# Side-chain replacements in a nanobody against a Devosia toxin

The target is a toxin from Devosia, possibly a single domain of it: MPPPRISPAAQQDIDEIYLYGVLTYGPKQADSYTNSLRGAVLLIAEHPFMGRERDEVRPPIRLWHHEAHHLFYDLIDGTVVVQRVLHHSADWTELF

The starting nanobody, numbered sequentially along its chain: EVQLVESGGGLVQAGGSLRLSCVASGIDISSFAIAWYRQPPGNERDWVATISSIGTYYADSVKGRFTVSRDNAKNTLYLQMNSLEPEDTATYYCWDPWNFIWGQGTLVTVSS

Backbone model:
């Protein structure tokens, strides 16, 4: 099973989520949330089709809801690639 | 394999300075937030500082005395510690919150 990849944009999204957590809730809660988010990425890699496919953009992207955030990912040559990690209220369609 | 290795700890007199290093392998240290923590003897680990793509942030107890930087070419995080106090005595760790990886730690002892 190929390991998932994290795009540069998604890496920055994750970094911003972590820092927001540190500054708002403290480092222990930020670490816990970051670990759970990593768990969600690994789960997606194990079950790549469990996220809903969204045709609002081309090519379509899959969306998985994890707590306060949506993970947007696709499959490239059998590998899960997480493209963005955005707050669930974000207006995401113009980002793709 | 992801590893973080701290070095640079030692014995220093109060008022002195010390620079710690954290060398990463298996990850690109420029990509994610990386933090320094410390564990005083007999106590829990305390957050010291975090460096990220959007800024560098410090615990109140170290602001103005400690500076975090990184050298992406060497894949190395630094903690410059100035005006050291006995209360800064601790084992210092670097921490990768995304990969959930701690370094082994480096001991800093500040004598009065």
């Amino acid at each position: 099973m190929p390991p998932p990849r994290i795009s540069p944009a998604a890496q920055q999204d994750i970094d911003e989520i972590y820092l927001y957590g540190v500054l708002t809730y403290g480092p222990k809660q930020a670490d816990s949330y970051t670990n759970s988010l990593r768990g969600a990425v690994l789960l997606i890699a194990e079950h790549p089709f469990m996220g809903r496919e969204r045709d609002e953009v081309r090519p379509p992207i899959r969306l998985w809801h994890h707590e306060a955030h949506h993970l947007f990912y696709d499959l490239i040559d059998g590998t899960v690639v997480v493209q963005r990690v955005l707050h669930h209220s974000a207006d995401w369609t113009e980002l793709f | 394999e992801v590893q973080l290795v701290e070095s640079g700890g030692g014995l220093v007199q109060a008022g002195g300075s010390l620079r710690l290093s954290c060398v990463a392998s298996g990850i690109d240290i420029s990509s994610f937030a990386i933090a320094w923590y410390r564990q005083p003897p007999g106590n829990e680990r305390d957050w010291v500082a975090t460096i990220s793509s959007i800024g560098t942030y410090y615990a109140d107890s170290v602001k103005g005395r400690f500076t975090v930087s990184r050298d992406n070419a060497k894949n190395t995080l630094y903690l410059q510690m100035n005006s050291l106090e006995p209360e800064d005595t601790a084992t210092y760790y670097c921490w990768d919150p995304w990969n959930f990886i701690w370094g082994q730690g480096t001991l800093v002892t500040v004598s009065s």

All structures here are computed, and every gain, loss or neutral effect is an estimate rather than a measurement.

## F100N

What happens when the binder's CDR3 trades a ring for a small amide in F100N? The mutant is predicted to be deleterious. Phe100 packs against the target's Asn35, which the shorter Asn100 hardly reaches. The binder's Trp95 also loses its hydrogen bond to target Asp31, though it picks up target Tyr18. The starting design remains the baseline.

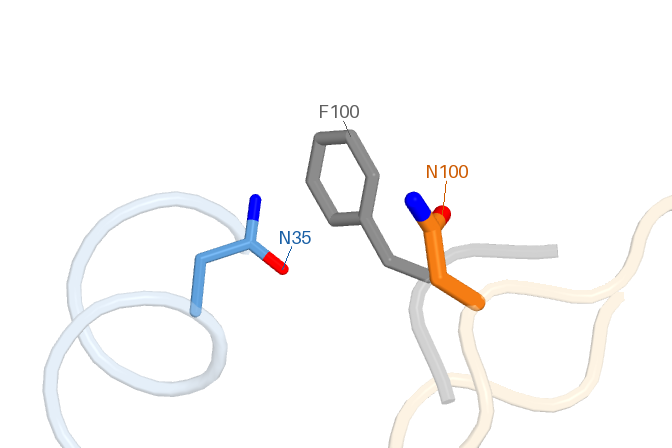
F100N beside target Asn35, with the old side chain gray, the new one orange and target residues blue. In every panel, a dashed line is a polar contact in that particular model; the text follows the consensus of the predictions, so the two can differ.

## A33G

Does removing a CDR1 methyl group with A33G matter? The predicted effect is neutral. Glycine gives up alanine's packing on target Tyr18 but keeps the backbone hydrogen bond to target Asp15, which needs no side chain. The baseline retains Ala33.

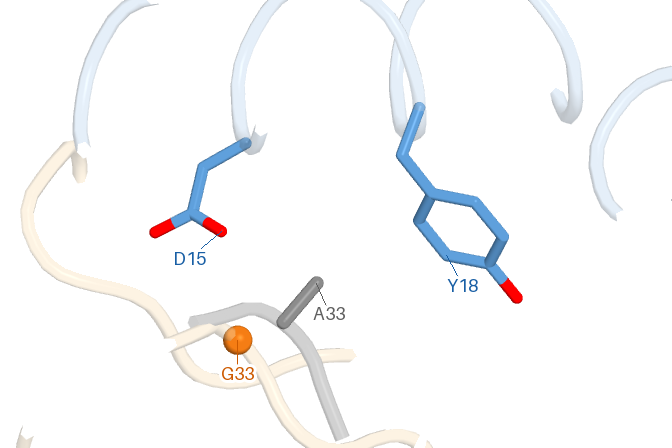
A33G with target Asp15 and Tyr18.

## S31Q, P97L and F100H

How does S31Q in CDR1 fare alongside P97L and F100H in CDR3? Together they are predicted to be strongly deleterious, and none is kept. In the baseline, Ser31 grazes target Gln11, while Pro97 and Phe100 rest on target Tyr18 and Asn35. The mutant cannot be placed reliably on the toxin, so its contacts are unknown.

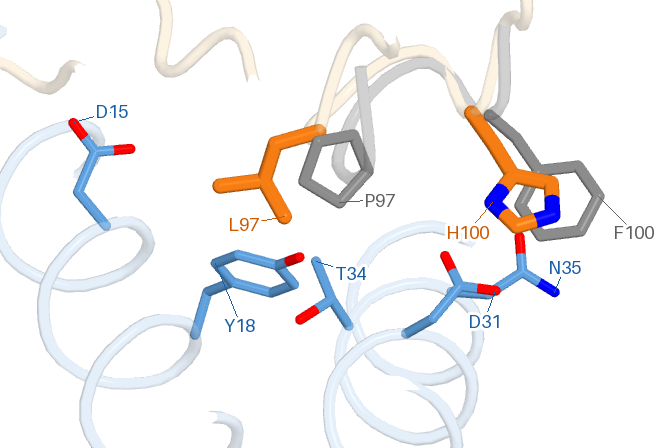
P97L and F100H with target Asp15, Tyr18, Asp31, Thr34 and Asn35.

## F100K

What about a long, positive side chain in CDR3, through F100K? This replacement is predicted to be deleterious. Lysine packs on target Asn35, as phenylalanine does, and adds a hydrogen bond to it, so the contacts do not explain the decline. Phe100 stays.

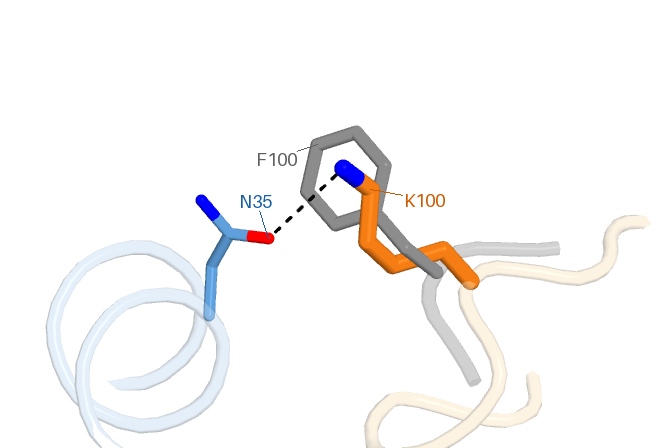
F100K next to target Asn35.

## S52E

What does an acid do in CDR2, with S52E? The prediction is strongly deleterious. Ser52 lightly touches target Asp15 and Leu19, and the mutant has no dependable binding mode. Glutamate may be too large here, or repelled by Asp15. The baseline keeps serine.

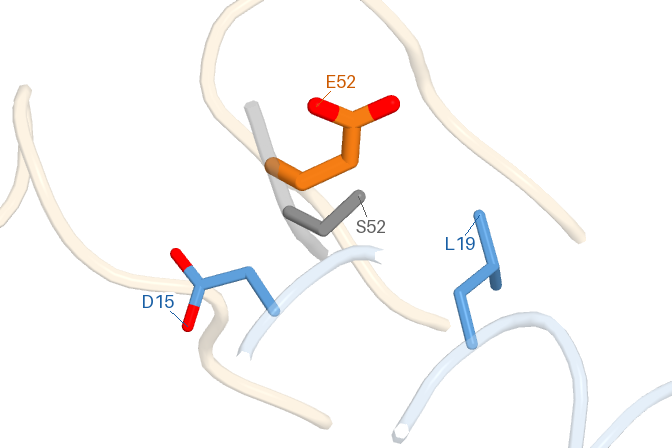
S52E with target Asp15 and Leu19.

## G55T, N99E and F100H

How do G55T in CDR2 and N99E and F100H in CDR3 combine? They are predicted to be deleterious and are dropped. Gly55 has no lasting target contact, Asn99 brushes target Arg38, and Phe100 covers target Asn35. Glutamate might in principle pair with Arg38, but the mutant's placement is too uncertain to tell.

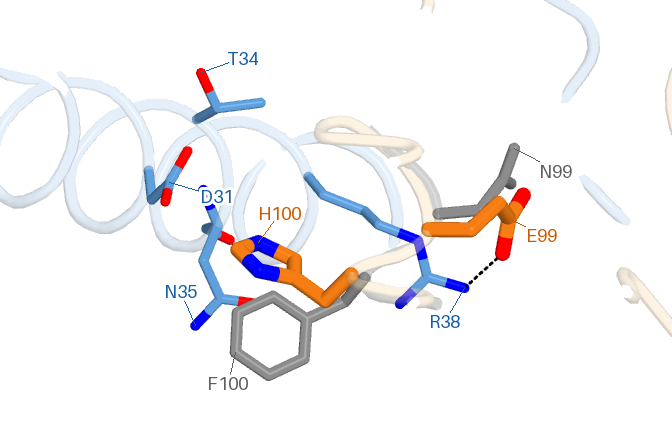
F100H and N99E with target Asp31, Thr34, Asn35 and Arg38.

## I34R

What follows when I34R swaps a hydrophobic CDR1 residue for a charged one? The mutant is predicted to be beneficial and becomes the baseline. Neither isoleucine nor arginine steadily touches the toxin, leaving the gain unexplained by contacts.

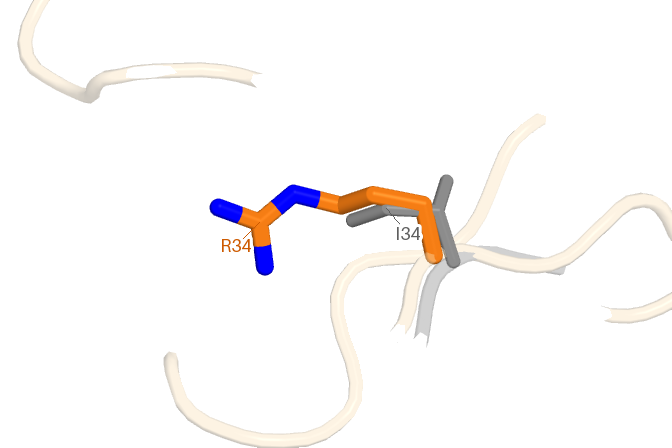
I34R, with no target residue close enough to draw.

## F32H, Y57L and W98L

What if each CDR has an aromatic residue replaced, through F32H, Y57L and W98L? A strongly deleterious effect is predicted, and the baseline stands. Phe32 packs on target Ile6, Gln11 and Ile14, Tyr57 on target Leu19 and Leu23, and Trp98 on target Ile14, Thr34, Leu37, Arg38 and Val41. No trustworthy complex emerges for the mutant. Losing tryptophan's broad ring is a plausible cause, though it is not isolated.

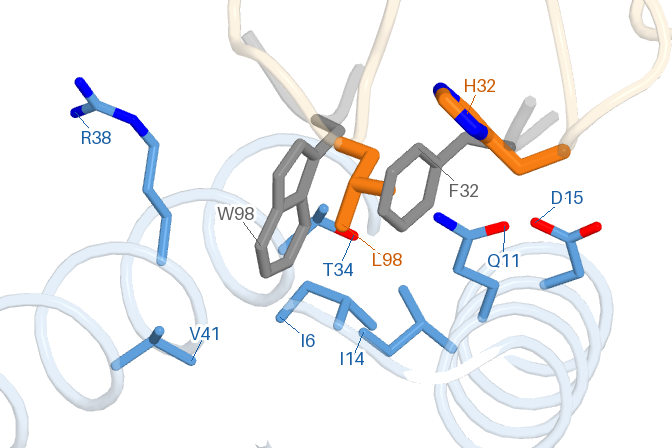
W98L and F32H with target Ile6, Gln11, Ile14, Asp15, Thr34, Arg38 and Val41.

## I54H, P97K and N99D

What comes of I54H in CDR2 with P97K and N99D in CDR3? The trio is predicted to be strongly deleterious and is discarded. His54 keeps isoleucine's contact with target Glu16 but not Gln12. Lys97 packs on target Thr34 instead of proline's partner, Tyr18. Asp99 loses a faint contact with target Arg38, and the binder's Ser52 leaves target Asp15. The blame cannot be assigned to one replacement.

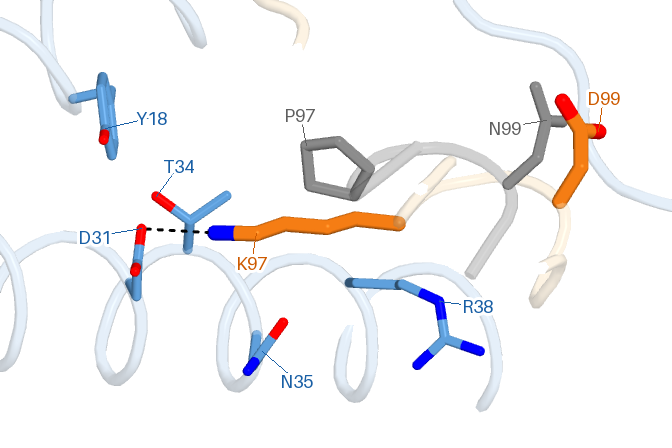
P97K and N99D, with the old binder laid onto the new pose, near target Tyr18, Asp31, Thr34, Asn35 and Arg38.

## Y57L

How does the CDR2 replacement Y57L behave alone? It is predicted to be beneficial and joins the baseline. Leucine keeps tyrosine's packing on target Leu19 and Leu23 and adds Val22, while the binder's Ile54 gains target Asp15. A branched aliphatic side chain probably fits this hydrophobic helix face better than a flat ring. The earlier triple mutant gave no sign of this benefit.

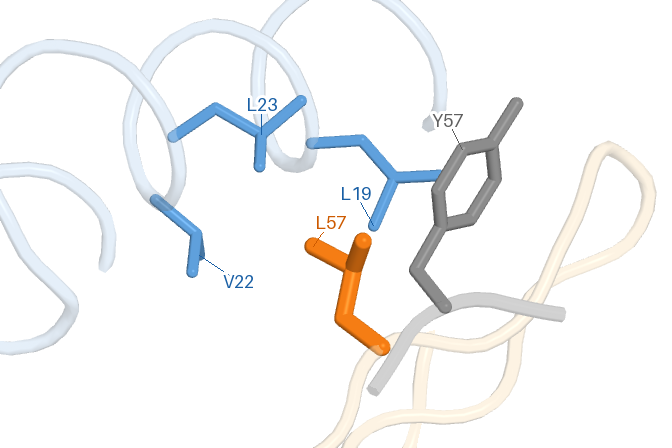
Y57L with target Leu19, Val22 and Leu23.

## F32Y, I54L and L57Y

What results from F32Y in CDR1 plus I54L and L57Y in CDR2? The set is predicted to be deleterious and is not kept. Tyr32 holds target Gln11 but loses Ile6 and Ile14. Leu54 holds target Glu16 and Leu19 but loses Gln12 and Asp15, and Tyr57 gives up target Val22. The binder's Ser52 also leaves target Leu19, and its Ser53 stops hydrogen bonding to target Asp15. Reversing Y57L probably accounts for part of the decline.

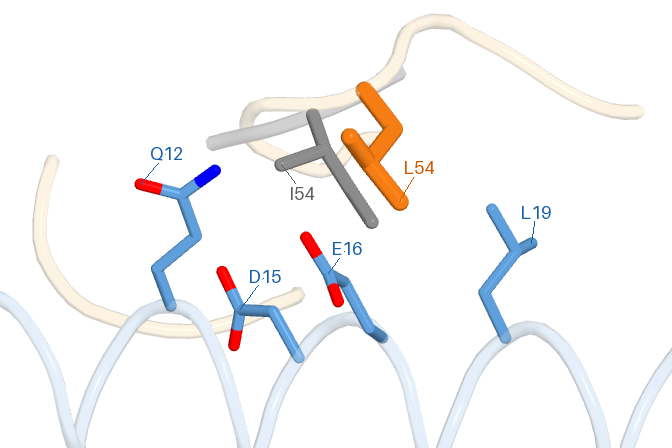
I54L with target Gln12, Asp15, Glu16 and Leu19.

## S30D

Does a negative charge in CDR1, from S30D, make a difference? It is predicted to be neutral. Neither side chain steadily contacts the toxin. The binder's Ser53 backbone and Ile54 both lose contact with target Asp15, at no evident cost. Ser30 remains.

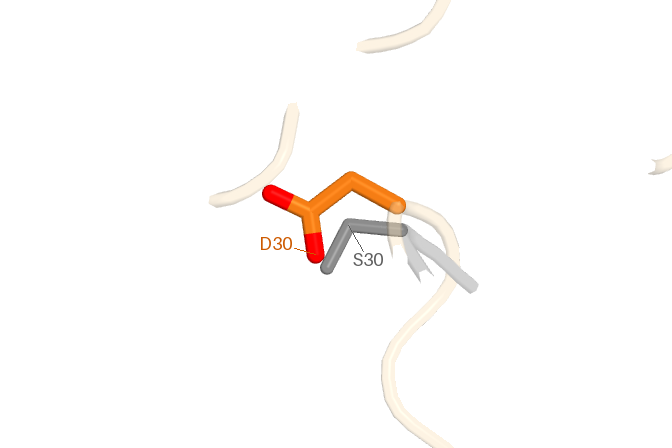
S30D, with no target residue near enough to show.

## W95R

What does W95R do at the base of CDR3? The predicted effect is deleterious, so Trp95 stays. Tryptophan both hydrogen bonds to and packs on target Asp31. Arginine forms a salt bridge instead, and the binder's Ser53 backbone and Ile54 again slip from target Asp15. The charge pair apparently cannot make up for the rigid ring's packing.

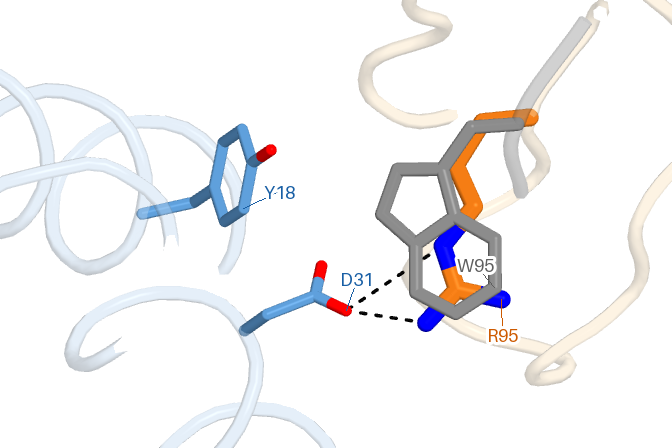
W95R with target Tyr18 and Asp31.

## N99D

What does N99D contribute to CDR3 by itself? The mutant is predicted to be neutral and is not adopted. Aspartate, like asparagine, only skims target Arg38, and no salt bridge appears. This suggests that the earlier decline with I54H and P97K stems mainly from one or both of those replacements.

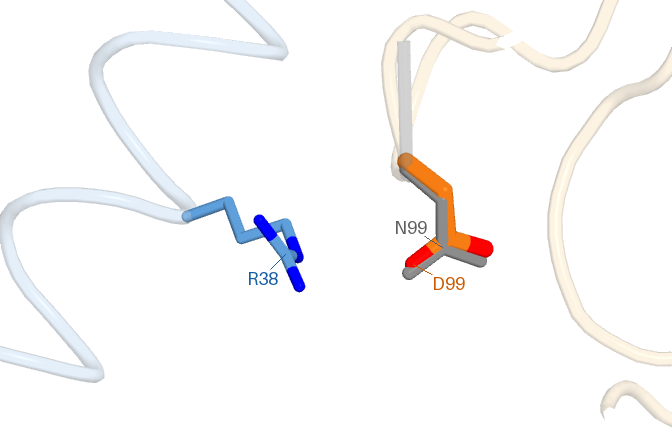
N99D beside target Arg38.

## F32G, I54V and F100Y

How do F32G in CDR1, I54V in CDR2 and F100Y in CDR3 work together? They are predicted to be beneficial, and all enter the baseline. Gly32 surrenders the ring's packing on target Ile6, Gln11 and Ile14, merely grazing Gln11 and Asp15. Val54 keeps target Gln12, Asp15 and Glu16, though it and the binder's Ser52 lose Leu19. Tyr100 still rests on target Asn35.

Meanwhile, the binder's Pro97 gains target Asp31, and its Trp98 makes a backbone hydrogen bond to target Asn35. Less bulk may let CDR3 settle better, but no single replacement can take the credit.

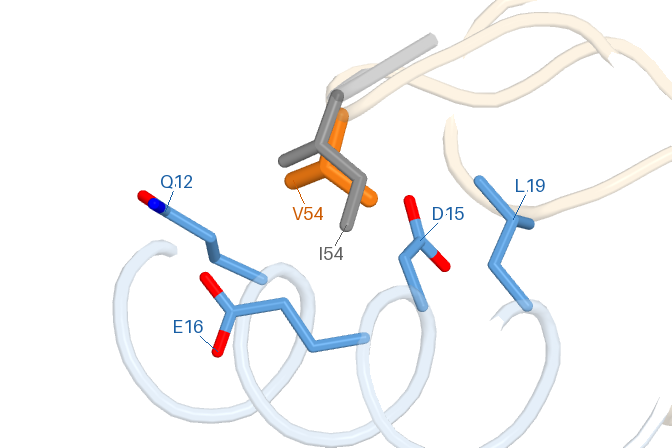
I54V with target Gln12, Asp15, Glu16 and Leu19.

## S31Y and P97Q

What happens with S31Y in CDR1 and P97Q in CDR3? The pair is predicted to be strongly deleterious, leaving the baseline unchanged. Tyr31 brushes target Gln11, as serine does, and also Pro8. Gln97 keeps target Tyr18 but trades proline's packing on Asp31 and Thr34 for a hydrogen bond to Thr34.

The binder's Trp95 gains target Tyr18 but loses its bond to Asp31, Trp98's backbone bond shifts from target Asn35 to Arg38, and Ser53 loses its backbone bond to target Asp15. Proline's ring may hold CDR3 in shape, although it is never replaced alone.

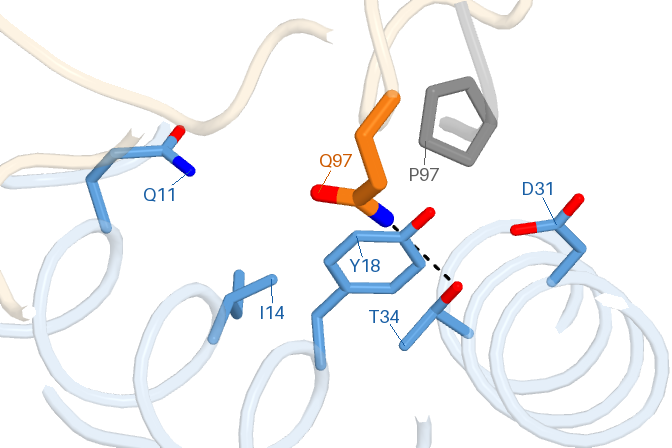
P97Q with target Gln11, Ile14, Tyr18, Asp31 and Thr34.

## G32D

What is the effect of G32D in CDR1? It is predicted to be strongly deleterious. Aspartate hydrogen bonds to target Gln11, which glycine only grazes, but it also brings negative charge near target Asp15. Repulsion, or the cost of burying a charge, may outweigh the bond. Gly32 stays.

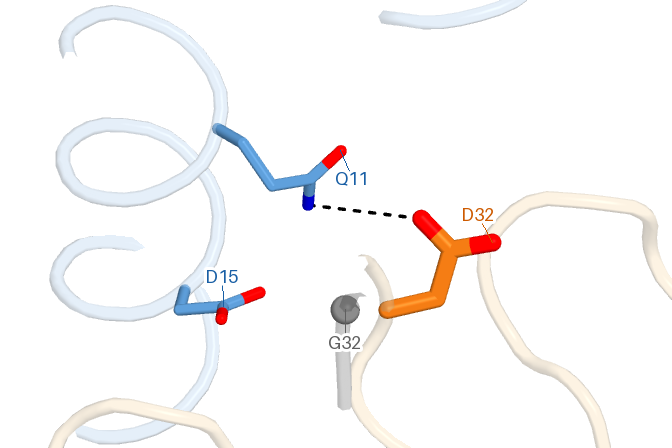
G32D with target Gln11 and Asp15.

## S31Q

How does S31Q fare alone in CDR1? The prediction is neutral, and serine is retained. Both side chains only brush target Gln11, although the binder's Val54 gains target Leu19. This tolerance, albeit in a different baseline, points toward the CDR3 replacements as the problem in the earlier triple containing S31Q.

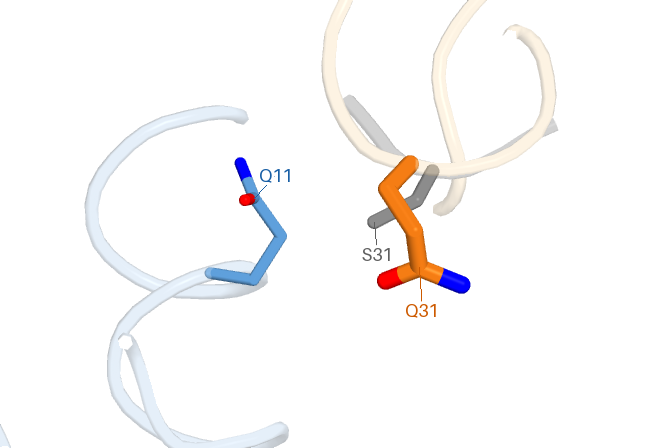
S31Q next to target Gln11.

## N99F and Y100K

What do the CDR3 neighbors N99F and Y100K do together? The mutant is predicted to be beneficial and becomes the baseline. Asn99, which now hydrogen bonds to target Arg38, gives way to a ring that packs on it, a common partnership for arginine. Lys100 keeps tyrosine's packing on target Asn35, while the binder's Ser53 loses its backbone bond to target Asp15. Since F100K alone was deleterious, Phe99 may supply the gain, but it is not tested separately.

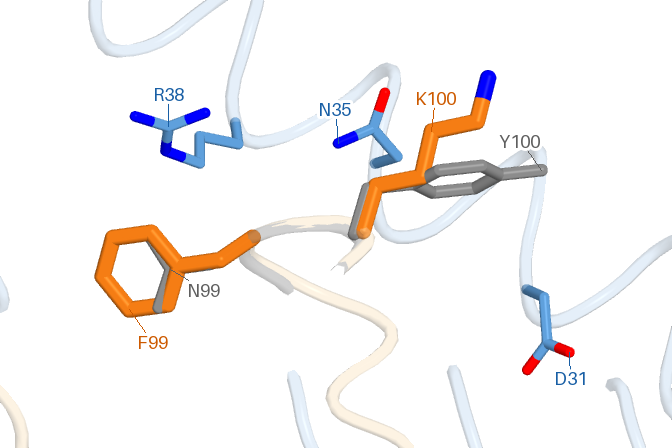
N99F and Y100K with target Asp31, Asn35 and Arg38.

## What the target wants from a binder

The best design carries F32G, I34R, I54V, Y57L, N99F and F100K. It is predicted to be far better than the start, with a confidently modelled interface.

Its sequence: EVQLVESGGGLVQAGGSLRLSCVASGIDISSGARAWYRQPPGNERDWVATISSVGTLYADSVKGRFTVSRDNAKNTLYLQMNSLEPEDTATYYCWDPWFKIWGQGTLVTVSS

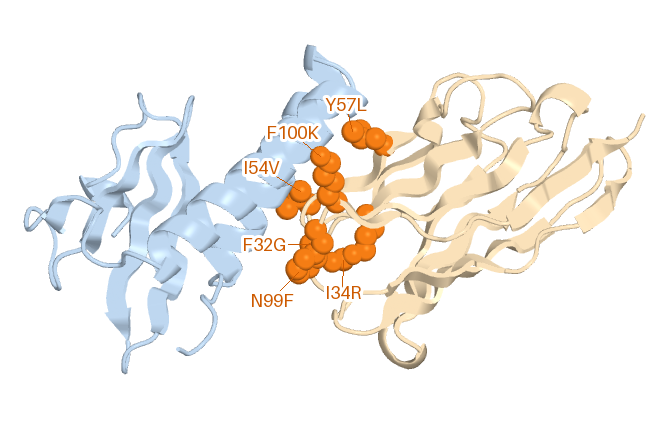
The final complex, with the target pale blue, the binder pale orange and side chains that differ from the start as orange spheres.

The predictions favor close packing against the toxin's helices. In CDR3, Trp98 spans target Ile6, Ile14, Thr34, Leu37, Arg38 and Val41, Pro97 rests on target Tyr18, Asp31 and Thr34, and Trp95 engages target Asp31. Every mutant replacing one of these three is predicted to be deleterious, although only Trp95 is tested alone. Beside them, a ring at binder position 99 suits target Arg38, at least when Lys100 lies on target Asn35.

In CDR2, the predictions favor aliphatic Leu57 against target Leu19, Val22 and Leu23, with compact Val54 nearby and serines at 52 and 53 meeting target Asp15. The framework adds Trp47 on target Val22 and Pro27, and Tyr37 bonded to target Asp31. In CDR1, Gly32 belongs to a favored combination, and Arg34 helps without steady contact.

The predictions disfavor acids at binder positions 32 and 52, near target Asp15. They also warn against trading packing for a polar bond, as W95R does: a new hydrogen bond or salt bridge does not by itself make a better design.